# Nanobody against a LuxR-family regulator: substitutions at the interface

Target, a LuxR-family regulatory protein from Geodermatophilaceae (possibly one domain of it): MPSPPSTTPTAGVRPRSSLTGRDLEALRHLAAGRSTAAIAAAMSVSTNTVRTRIHRLQSKLDAPARDQVVPRARALGVL

Binder at the start, a nanobody of 119 residues: QVQLAETGGGLVQPGGARTLSCAASESVSRLYAVGWYRQAPGKPRELVAEIYSSGSINYGDSLKGRFTISRDNAANTVNLQMNNLAPEDTALYYCNAIKDRGGTAYEYWGQGTQVTVSS

In silico complex, binder last:
């Protein structure tokens, strides 16, 4: 039986990539295959805000392109 | 430390319905997100649905509009209403929560509840 994938971090210990809640929210919409416009609508923000968030995710996850964000997140165990 | 407890699993006939409930050790309104994932044997874990503190909802693609997530602050639960269940919905369903502390998101998982849809 597979066990749950996560461990509980101790106080002062951070996840490997230091993602915010908003980072994870955007990431999970990306993993669902949502377009920038669909993510913006879901999160009640502008499409420019979504693009900025995705760019931040690329930086935090060392993903060289948008289409590598989700695969990289899965490889790192944050997704 | 957030603890999550799933209830509502069991055996369901095809075409049937079921509600899963996730209770949290702290107020669900103080969590950034609470939601449901599932994992069938031999398959990767997949998002089913999650609801964010903003009220934003993210549904997995495979649901075809059959599932609805809601937050019940009075009962301190997040519920997953599953309708028109089919054998492909058979899986271990996990509650998941995100708590944002100091700009860092921490993720917590329940132990899961089994939903089995007989063919």
């Amino acid at each position: 039986m597979p066990s749950p994938p996560s461990t509980t971090p101790t106080a002062g210990v951070r996840p490997r990539s230091s993602l915010t809640g908003r980072d994870l929210e955007a990431l999970r919409h990306l993993a669902a295959g949502r377009s920038t416009a669909a993510i913006a609508a879901a999160m009640s923000v502008s499409t420019n805000t979504v693009r900025t968030r995705i760019h931040r995710l690329q930086s935090k996850l060392d993903a060289p392109a948008r289409d590598q964000v989700v695969p990289r997140a899965r490889a790192l165990g944050v997704l | 430390q957030v603890q999550l407890a799933e209830t509502g699993g069991g055996l369901v006939q095809p075409g049937g319905a079921r509600t899963l409930s996730c209770a949290a050790s702290e107020s669900v309104s103080r969590l950034y997100a609470v939601g449901w994932y599932r994992q069938a044997p031999g398959k990767p874990r997949e998002l089913v649905a999650e609801i964010y503190s903003s009220g934003s909802i993210n549904y997995g693609d495979s649901l075809k509009g059959r599932f609805t997530i809601s937050r019940d602050n009075a009962a301190n639960t997040v519920n997953l209403q599953m309708n028109n269940l089919a054998p492909e919905d058979t899986a271990l369903y996990y509650c998941n929560a995100i708590k944002d502390r100091g700009g860092t998101a921490y993720e917590y998982w329940g132990q899961g509840t089994q939903v089995t849809v007989s063919s």

Binder residues are numbered sequentially along the chain shown, not by an antibody scheme. LuxR-family regulators typically bind DNA through a helix-turn-helix domain.

The site is mostly helical. Gly21, Arg22, Leu24, Glu25, Arg28, His29, Ala32 and Ala42 of the target lie in helices, while Ser18, Leu19, Thr20 and Arg34 lie in loops. The surface is rich in positive charge, with Glu25 as a negative spot among the arginines.

In the starting design, CDR1 contributes Tyr32, which lies against target Gly21, Arg22 and Glu25 and hydrogen-bonds to Glu25 and to the backbone of Arg22. In CDR2, Glu50 forms a salt bridge with target Arg28, Tyr52 rests on Glu25, Ser56 bonds to Glu25 and to the backbone of Ala42, and Asn58 reaches Arg28, His29 and Arg34. In CDR3, Ile98 covers Leu24 and Arg28, Asp100 bonds to the backbone of Gly21, Ala105 pairs backbone to backbone with Leu19, and Glu107 forms a second salt bridge with Arg28. Framework Tyr37 also bonds to Arg28.

All structures and outcomes here are computed, not measured: each binding change is read from how a structure prediction model rates that variant's interface. Whether any design really binds is unknown. Each design below carries one substitution in the incumbent, the best design so far.

## 1. Tyr106 to Phe

Tyr106, in CDR3, becomes Phe. The substitution is predicted to be harmless, with affinity about unchanged, and the incumbent stays. Neither side chain has a steady contact with the target, so losing the hydroxyl costs nothing visible. The modelled pose does shift: binder Asp61 gains a salt bridge with target Arg34, and Thr104 a hydrogen bond to Ser18. These gains bring no clear predicted benefit.

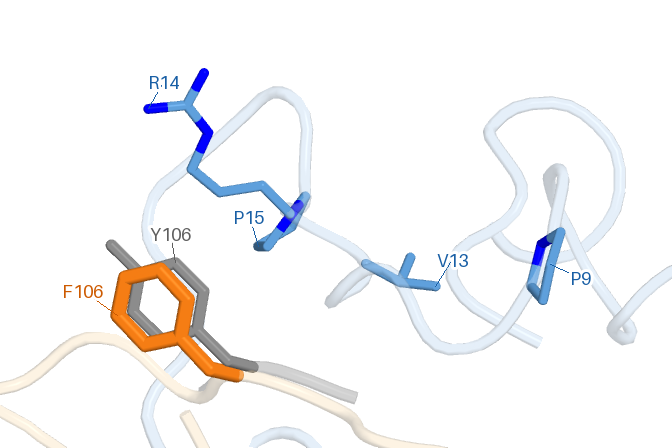
Close-up of Tyr106 to Phe, with the old side chain in gray, the new one in orange and target residues Pro9, Val13, Arg14 and Pro15 in blue. Only one of the repeated predictions is pictured each time, with dashes for its possible hydrogen bonds; some don't hold up in repeat predictions, and the text doesn't count them.

## 2. Asn96 to Trp

Asn96, at the start of CDR3, becomes Trp. This design is predicted to bind more weakly, and the incumbent stays. Asn96 makes only marginal contact with target Arg28. The model does not place Trp96 with confidence, so its contacts cannot be read. A likely reason is size: a bulky ring system may not fit where a small polar side chain sat.

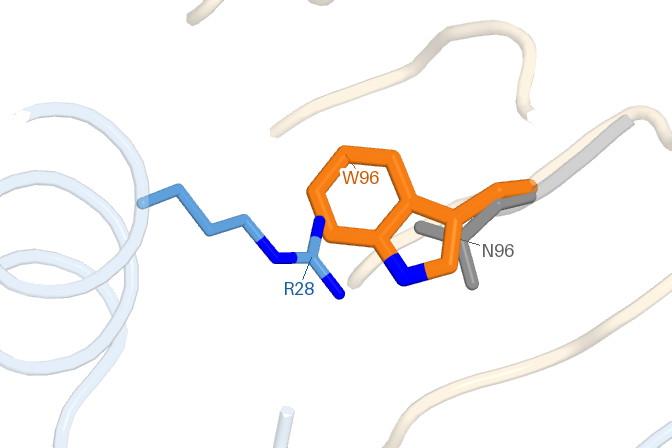
Close-up of Asn96 to Trp, with the variant laid onto the earlier design's pose and target residue Arg28 drawn.

## 3. Glu107 to Thr

Glu107, late in CDR3, becomes Thr. The modelled interface improves, and this design becomes the incumbent. Glu107 had a salt bridge with target Arg28; Thr107 only grazes Leu24 and Arg28. Elsewhere, binder Asp61 gains a salt bridge with Arg34, while Glu50 keeps its salt bridge with Arg28 but loses some packing there. Perhaps the second acid was redundant, since Glu50 already answers the charge of Arg28.

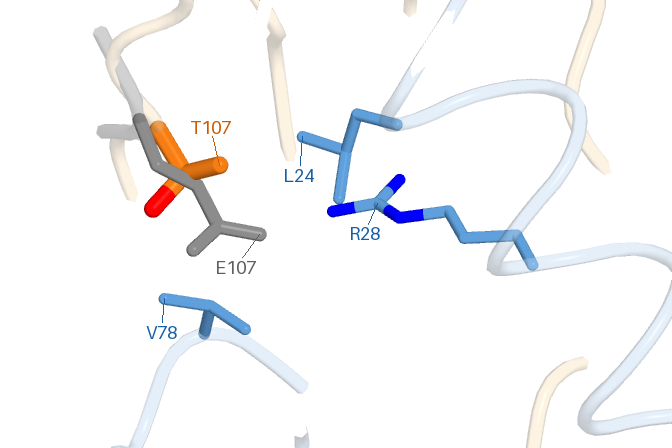
Close-up of Glu107 to Thr, with target residues Leu24, Arg28 and Val78 drawn.

## 4. Tyr52 to Trp

Tyr52, in CDR2, becomes Trp. Predicted affinity decreases, and the incumbent with Thr107 stays. Tyr52 rests on target Glu25; the larger Trp52 spreads over Leu24, Glu25 and Arg28. Nearby, Ser54 and Ser56 pick up new contacts, but Tyr32 loses both its packing on Glu25 and its hydrogen bond to it, and the backbone of Tyr59 loses its bond to Arg34. The extra bulk probably gains local contact at its neighbors' expense.

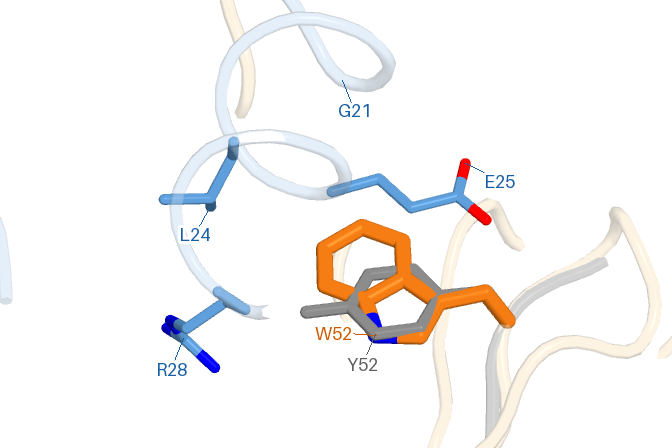
Close-up of Tyr52 to Trp, with the old binder laid onto the new pose and target residues Gly21, Leu24, Glu25 and Arg28 drawn.

## 5. Thr107 to Asn

Thr107, the CDR3 residue introduced in design 3, becomes Asn. The substitution is predicted to be harmful, and Thr107 stays in the incumbent. Thr107 merely grazes target Leu24 and Arg28, whereas Asn107 forms a hydrogen bond to Arg28. The added bond does not pay off in the prediction. Glu107 also engaged Arg28 and also ranked below Thr, so this spot may suit a less polar side chain.

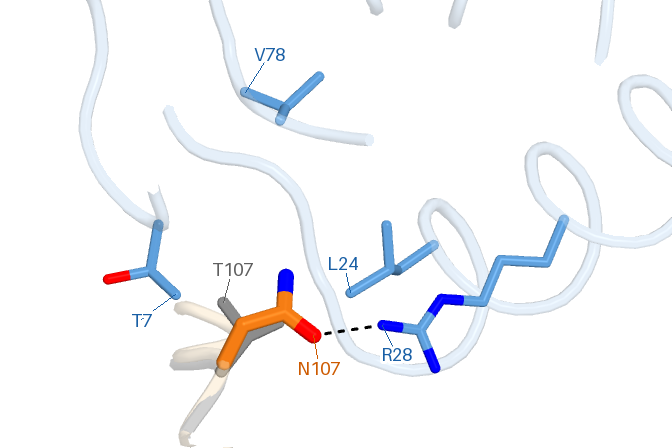
Close-up of Thr107 to Asn, with the old binder laid onto the new pose and target residues Thr7, Leu24, Arg28 and Val78 drawn.

## 6. Tyr52 to Thr

Tyr52, in CDR2, becomes Thr. The modelled interface deteriorates badly, and the incumbent keeps Tyr52. The aromatic ring had lain against target Glu25. Thr52 is not placed with confidence, so no replacement contact can be claimed. The simplest inference is that a short side chain cannot supply the surface the ring provided.

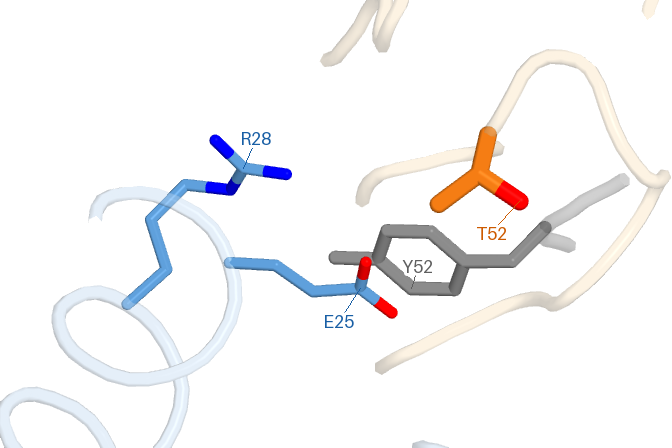
Close-up of Tyr52 to Thr, with target residues Glu25 and Arg28 drawn.

## 7. Tyr52 to Asn

Tyr52 becomes Asn. This design is predicted to bind much more weakly, and the incumbent is unchanged. The ring's packing on target Glu25 is again replaced by a side chain whose position the model leaves uncertain. Asn is polar and could in principle hydrogen-bond, but like Thr it is small and lacks a ring, which probably matters more here.

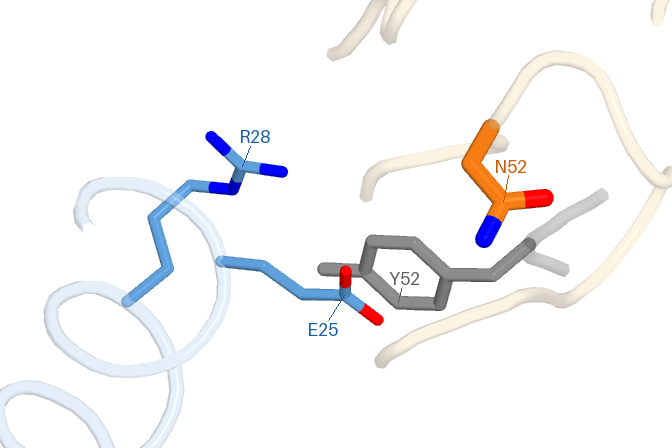
Close-up of Tyr52 to Asn, with target residues Glu25 and Arg28 drawn.

## 8. Lys99 to Leu

Lys99, in CDR3, becomes Leu. Predicted affinity increases, and this design, which also carries Thr107, becomes the incumbent. Neither Lys99 nor Leu99 has a steady contact with the target, so the contacts do not explain the gain. One possibility is charge: removing a positive side chain may ease repulsion from an arginine-rich surface, even at a distance.

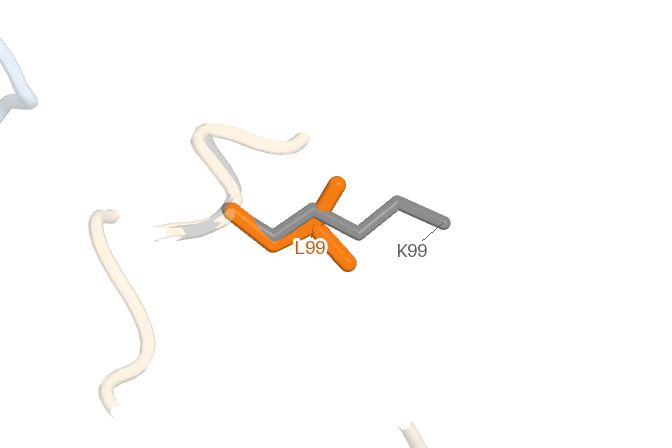
Close-up of Lys99 to Leu, with the old binder laid onto the new pose and no target residue close enough to be drawn.

## 9. Tyr52 to Glu

Tyr52, in CDR2, becomes Glu. The substitution is predicted to be very harmful, and the incumbent with Leu99 and Thr107 stays. The ring's packing on target Glu25 goes, and Glu52 has no confidently modelled position. Like charges facing each other could add to the penalty, but uncharged Thr and Asn also did very poorly here, so loss of the ring may be enough.

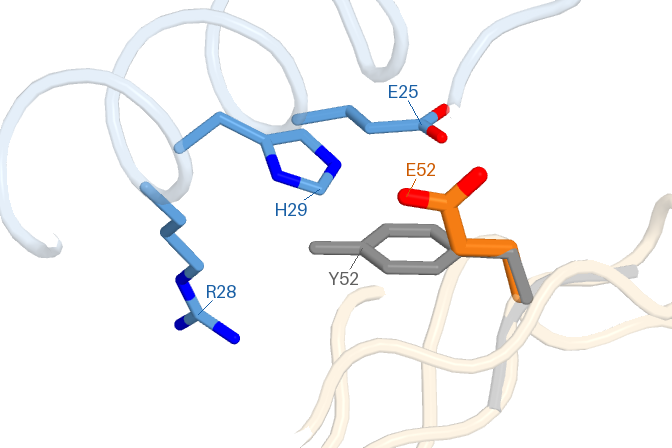
Close-up of Tyr52 to Glu, with the variant laid onto the earlier design's pose and target residues Glu25, Arg28 and His29 drawn.

## 10. Thr104 to Tyr

Thr104, in CDR3, becomes Tyr. The design is predicted to bind more weakly, and Thr104 stays. In the incumbent, Thr104 both touches target Ser18 and hydrogen-bonds to it. Tyr104 still lies against Ser18, but the hydrogen bond is gone. A small polar side chain seems better matched to a small polar partner than a large ring is.

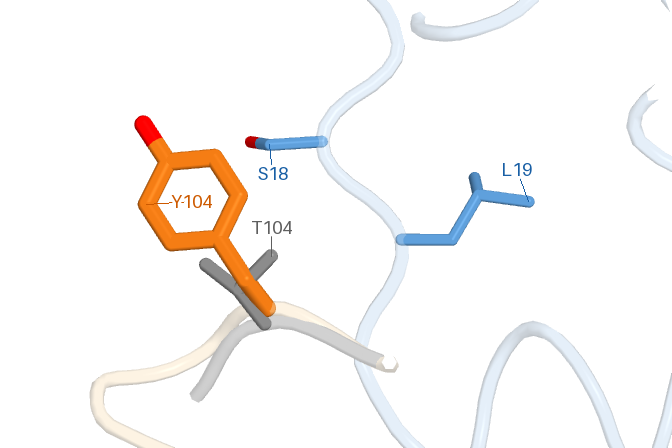
Close-up of Thr104 to Tyr, with target residues Ser18 and Leu19 drawn.

## 11. Ala105 to Gly

Ala105, next along CDR3, becomes Gly. The modelled interface deteriorates, and the incumbent keeps Ala105. The backbone-to-backbone hydrogen bond with target Leu19 survives, as it can without a side chain. What disappears is the packing of Ala105 on Thr20. The methyl group, though small, therefore seems to earn its place, though Gly's added flexibility may also contribute.

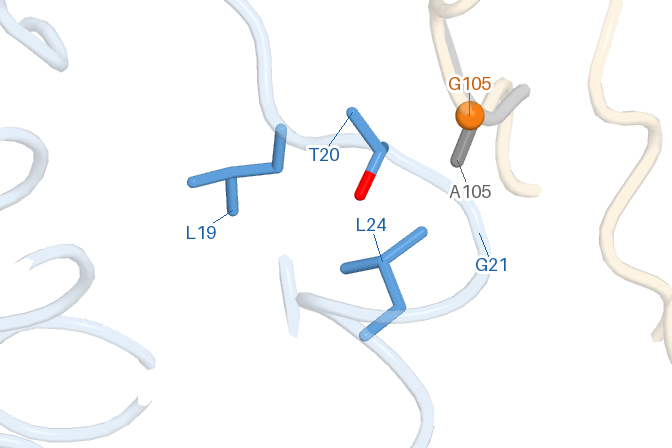
Close-up of Ala105 to Gly, with target residues Leu19, Thr20, Gly21 and Leu24 drawn.

## 12. Ser54 to Asp

Ser54, in CDR2, becomes Asp. Predicted affinity drops sharply, and Ser54 stays. Neither side chain has a steady contact with the target, yet the whole pose shifts. The contacts alone do not account for so large a loss. A new negative charge in the loop that sits near target Glu25 may be unwelcome, but that is only a tentative reading.

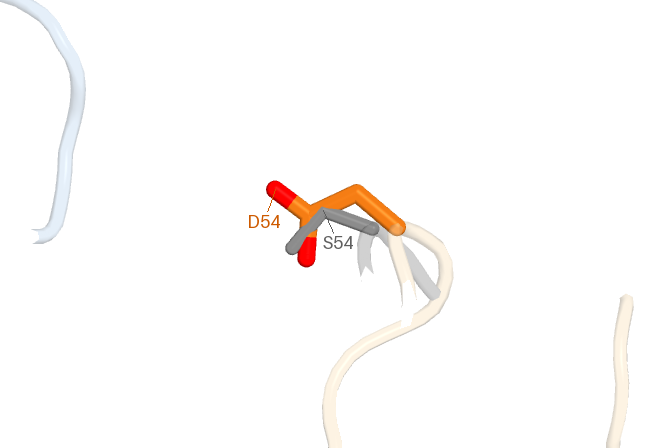
Close-up of Ser54 to Asp, with the old binder laid onto the new pose and no target residue close enough to be drawn.

## 13. Tyr52 to Phe

Tyr52, in CDR2, becomes Phe. This design is predicted to bind more weakly, and the incumbent keeps Tyr52. Phe52 still packs on target Glu25, just as Tyr52 does, so the listed contact does not change. The two side chains differ only by a hydroxyl, which suggests that this polar group helps in some way the contacts do not show.

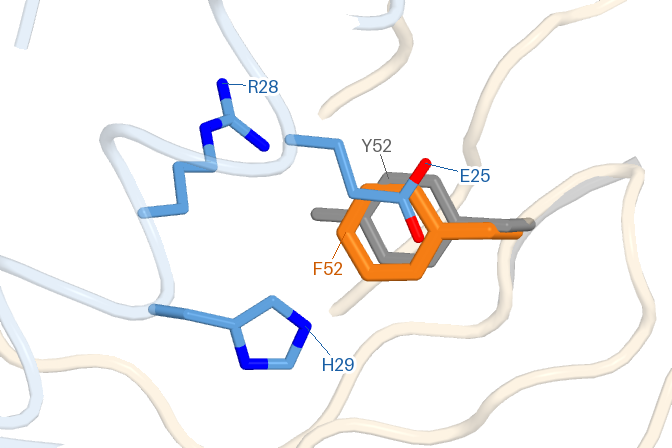
Close-up of Tyr52 to Phe, with target residues Glu25, Arg28 and His29 drawn.

## 14. Tyr52 to Thr, with Leu99 present

Tyr52 becomes Thr again, this time in an incumbent that carries Leu99 as well as Thr107. The substitution is once more predicted to be very harmful, and it is not adopted. Packing on target Glu25 is lost, and Thr52 has no confident placement. Leu99 does not rescue the change, in keeping with the idea that position 52 needs a ring.

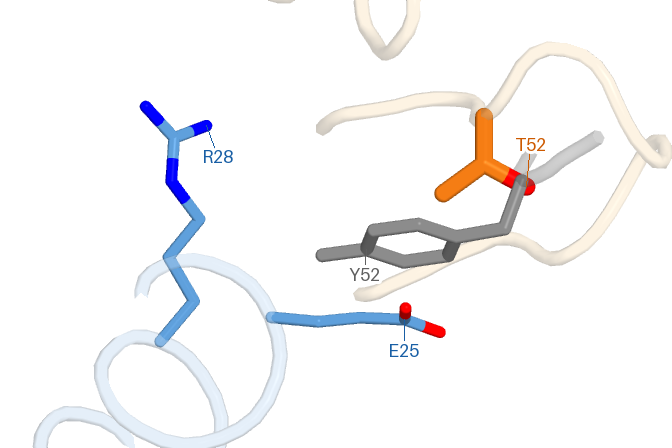
Close-up of Tyr52 to Thr, with target residues Glu25 and Arg28 drawn.

## 15. Tyr52 to Asn, with Leu99 present

Tyr52 becomes Asn, also for a second time and now alongside Leu99. The modelled interface again deteriorates greatly, and the incumbent stays. Asn52 is left without a reliable position, while the tyrosine it replaces packs on target Glu25. As before, a small polar side chain seems a poor substitute for an aromatic one.

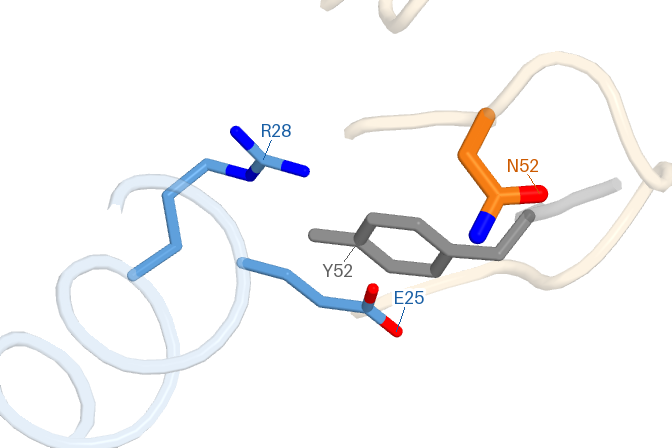
Close-up of Tyr52 to Asn, with target residues Glu25 and Arg28 drawn.

## 16. Tyr32 to Asp

Tyr32, in CDR1, becomes Asp. Predicted affinity falls steeply, and Tyr32 stays. Tyr32 packs on target Gly21, Arg22 and Glu25 and hydrogen-bonds to Glu25 and to the backbone of Arg22; Asp32 touches only Gly21. The pose shifts, and although Ser54 and Ser56 gain hydrogen bonds, the contacts of Tyr59 and Asp61 with Arg34 are lost. A short acid cannot cover what the ring covered, and it brings negative charge towards Glu25.

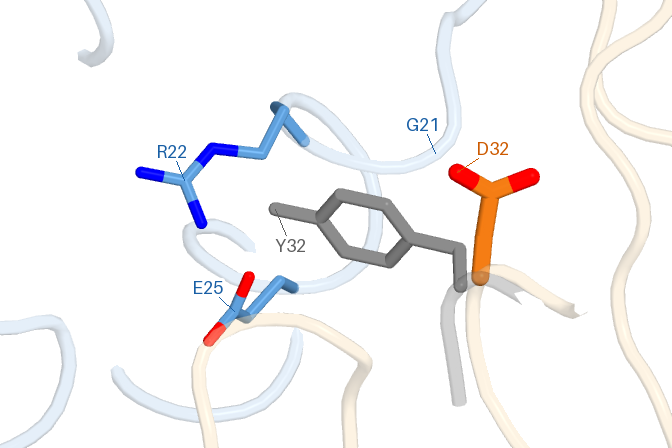
Close-up of Tyr32 to Asp, with target residues Gly21, Arg22 and Glu25 drawn.

## 17. Asn58 to Leu

Asn58, in CDR2, becomes Leu. This design is predicted to bind more tightly, and it becomes the incumbent, now with Leu58, Leu99 and Thr107. Asn58 packs on target His29 and hydrogen-bonds to Arg34. Leu58 gives up that bond but packs on Arg28, His29, Ala32 and Arg34, and Glu50 regains its packing on Arg28. Broader nonpolar contact appears to outweigh one polar interaction here.

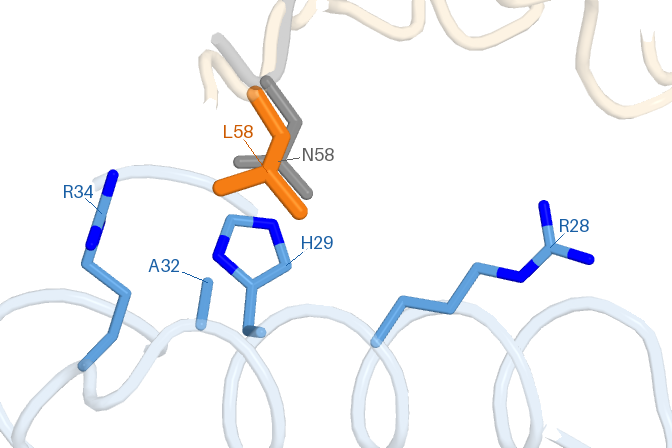
Close-up of Asn58 to Leu, with target residues Arg28, His29, Ala32 and Arg34 drawn.

## 18. Tyr52 to Leu

Tyr52, in CDR2, becomes Leu. The substitution is predicted to be very harmful, and the incumbent keeps Tyr52. Leu52 still packs on target Glu25, but the pose shifts: Tyr32 no longer packs on Arg22 or Glu25, and Ser56 loses its bond to the backbone of Ala42. New framework contacts do not compensate. Nonpolar bulk without a ring seems not to be enough at this position.

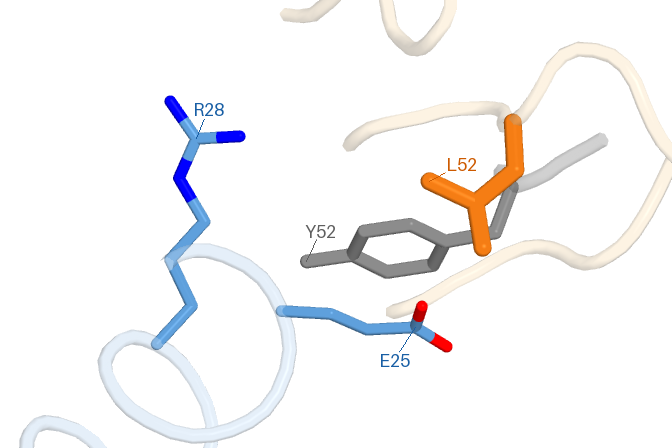
Close-up of Tyr52 to Leu, with target residues Glu25 and Arg28 drawn.

## 19. Leu58 to Tyr

Leu58, the CDR2 residue introduced in design 17, becomes Tyr. Predicted affinity decreases greatly, and Leu58 stays. Leu58 packs on target Arg28, His29, Ala32 and Arg34. Tyr58 turns to other neighbors, packing on Glu25, His29 and Ala42 and hydrogen-bonding to Glu25 and to the backbone of Ala42, while Glu50 loses its packing on Arg28. The larger side chain probably does not fit the space that Leu fills.

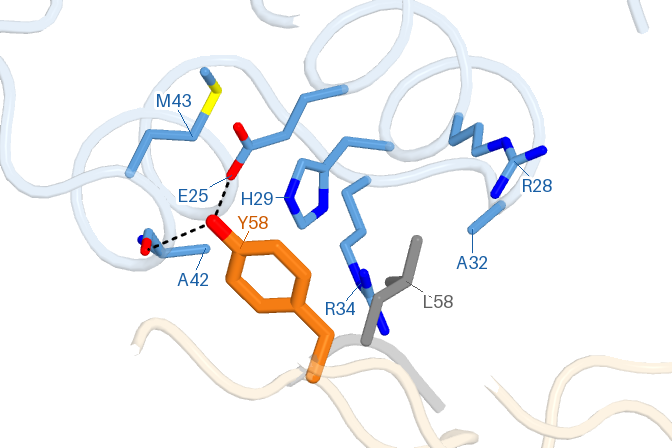
Close-up of Leu58 to Tyr, with target residues Glu25, Arg28, His29, Ala32, Arg34, Ala42 and Met43 drawn.

## The best design

The best design is the one reached with Asn58 to Leu. It differs from the start by three substitutions, Asn58 to Leu, Lys99 to Leu and Glu107 to Thr, and is predicted to bind far more tightly than the start. Its modelled interface is confident.

Final binder: QVQLAETGGGLVQPGGARTLSCAASESVSRLYAVGWYRQAPGKPRELVAEIYSSGSILYGDSLKGRFTISRDNAANTVNLQMNNLAPEDTALYYCNAILDRGGTAYTYWGQGTQVTVSS

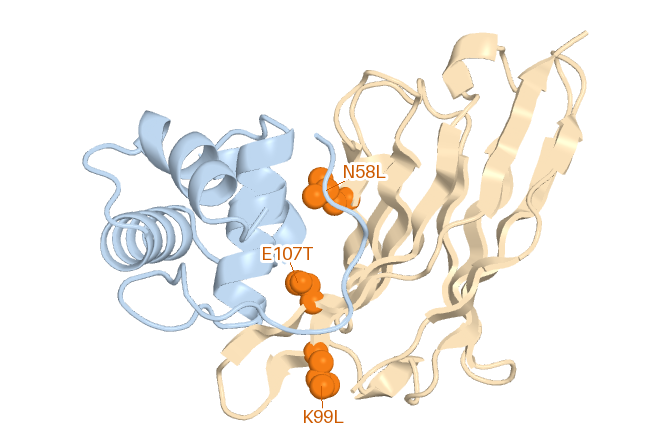
The whole final complex, with the target in pale blue, the binder in pale orange and the side chains that differ from the start as orange spheres.

## What this target wants from a binder

The predictions favor tyrosine at position 52, against target Glu25. Phe and Trp cost less than Thr, Asn, Glu or Leu, so the ring appears to matter most and the hydroxyl to add something. Tyr32 also looks important beside Gly21, Arg22 and Glu25, though Asp is the only alternative tried.

Position 58 favors a medium-sized nonpolar side chain against Arg28, His29, Ala32 and Arg34: Leu beats both Asn and Tyr. Positive charge on the target is met by Glu50 at Arg28 and Asp61 at Arg34. Neither acid was varied, so keeping them is a reasonable default rather than a tested rule.

In CDR3, the predictions favor small side chains at the edge of the site: Thr104 by Ser18, Ala105 by Thr20, and Thr107 rather than Glu or Asn near Arg28. Trp at position 96 is disfavored. Leu99 is preferred to Lys99, for reasons the contacts do not show.

What to avoid, on these predictions, is added negative charge around Glu25, as at positions 32, 52 and 54, although lost aromatic contact could explain the first two. A new hydrogen bond is also no guarantee of a gain: Asn107 and Tyr58 each form one and still rank lower.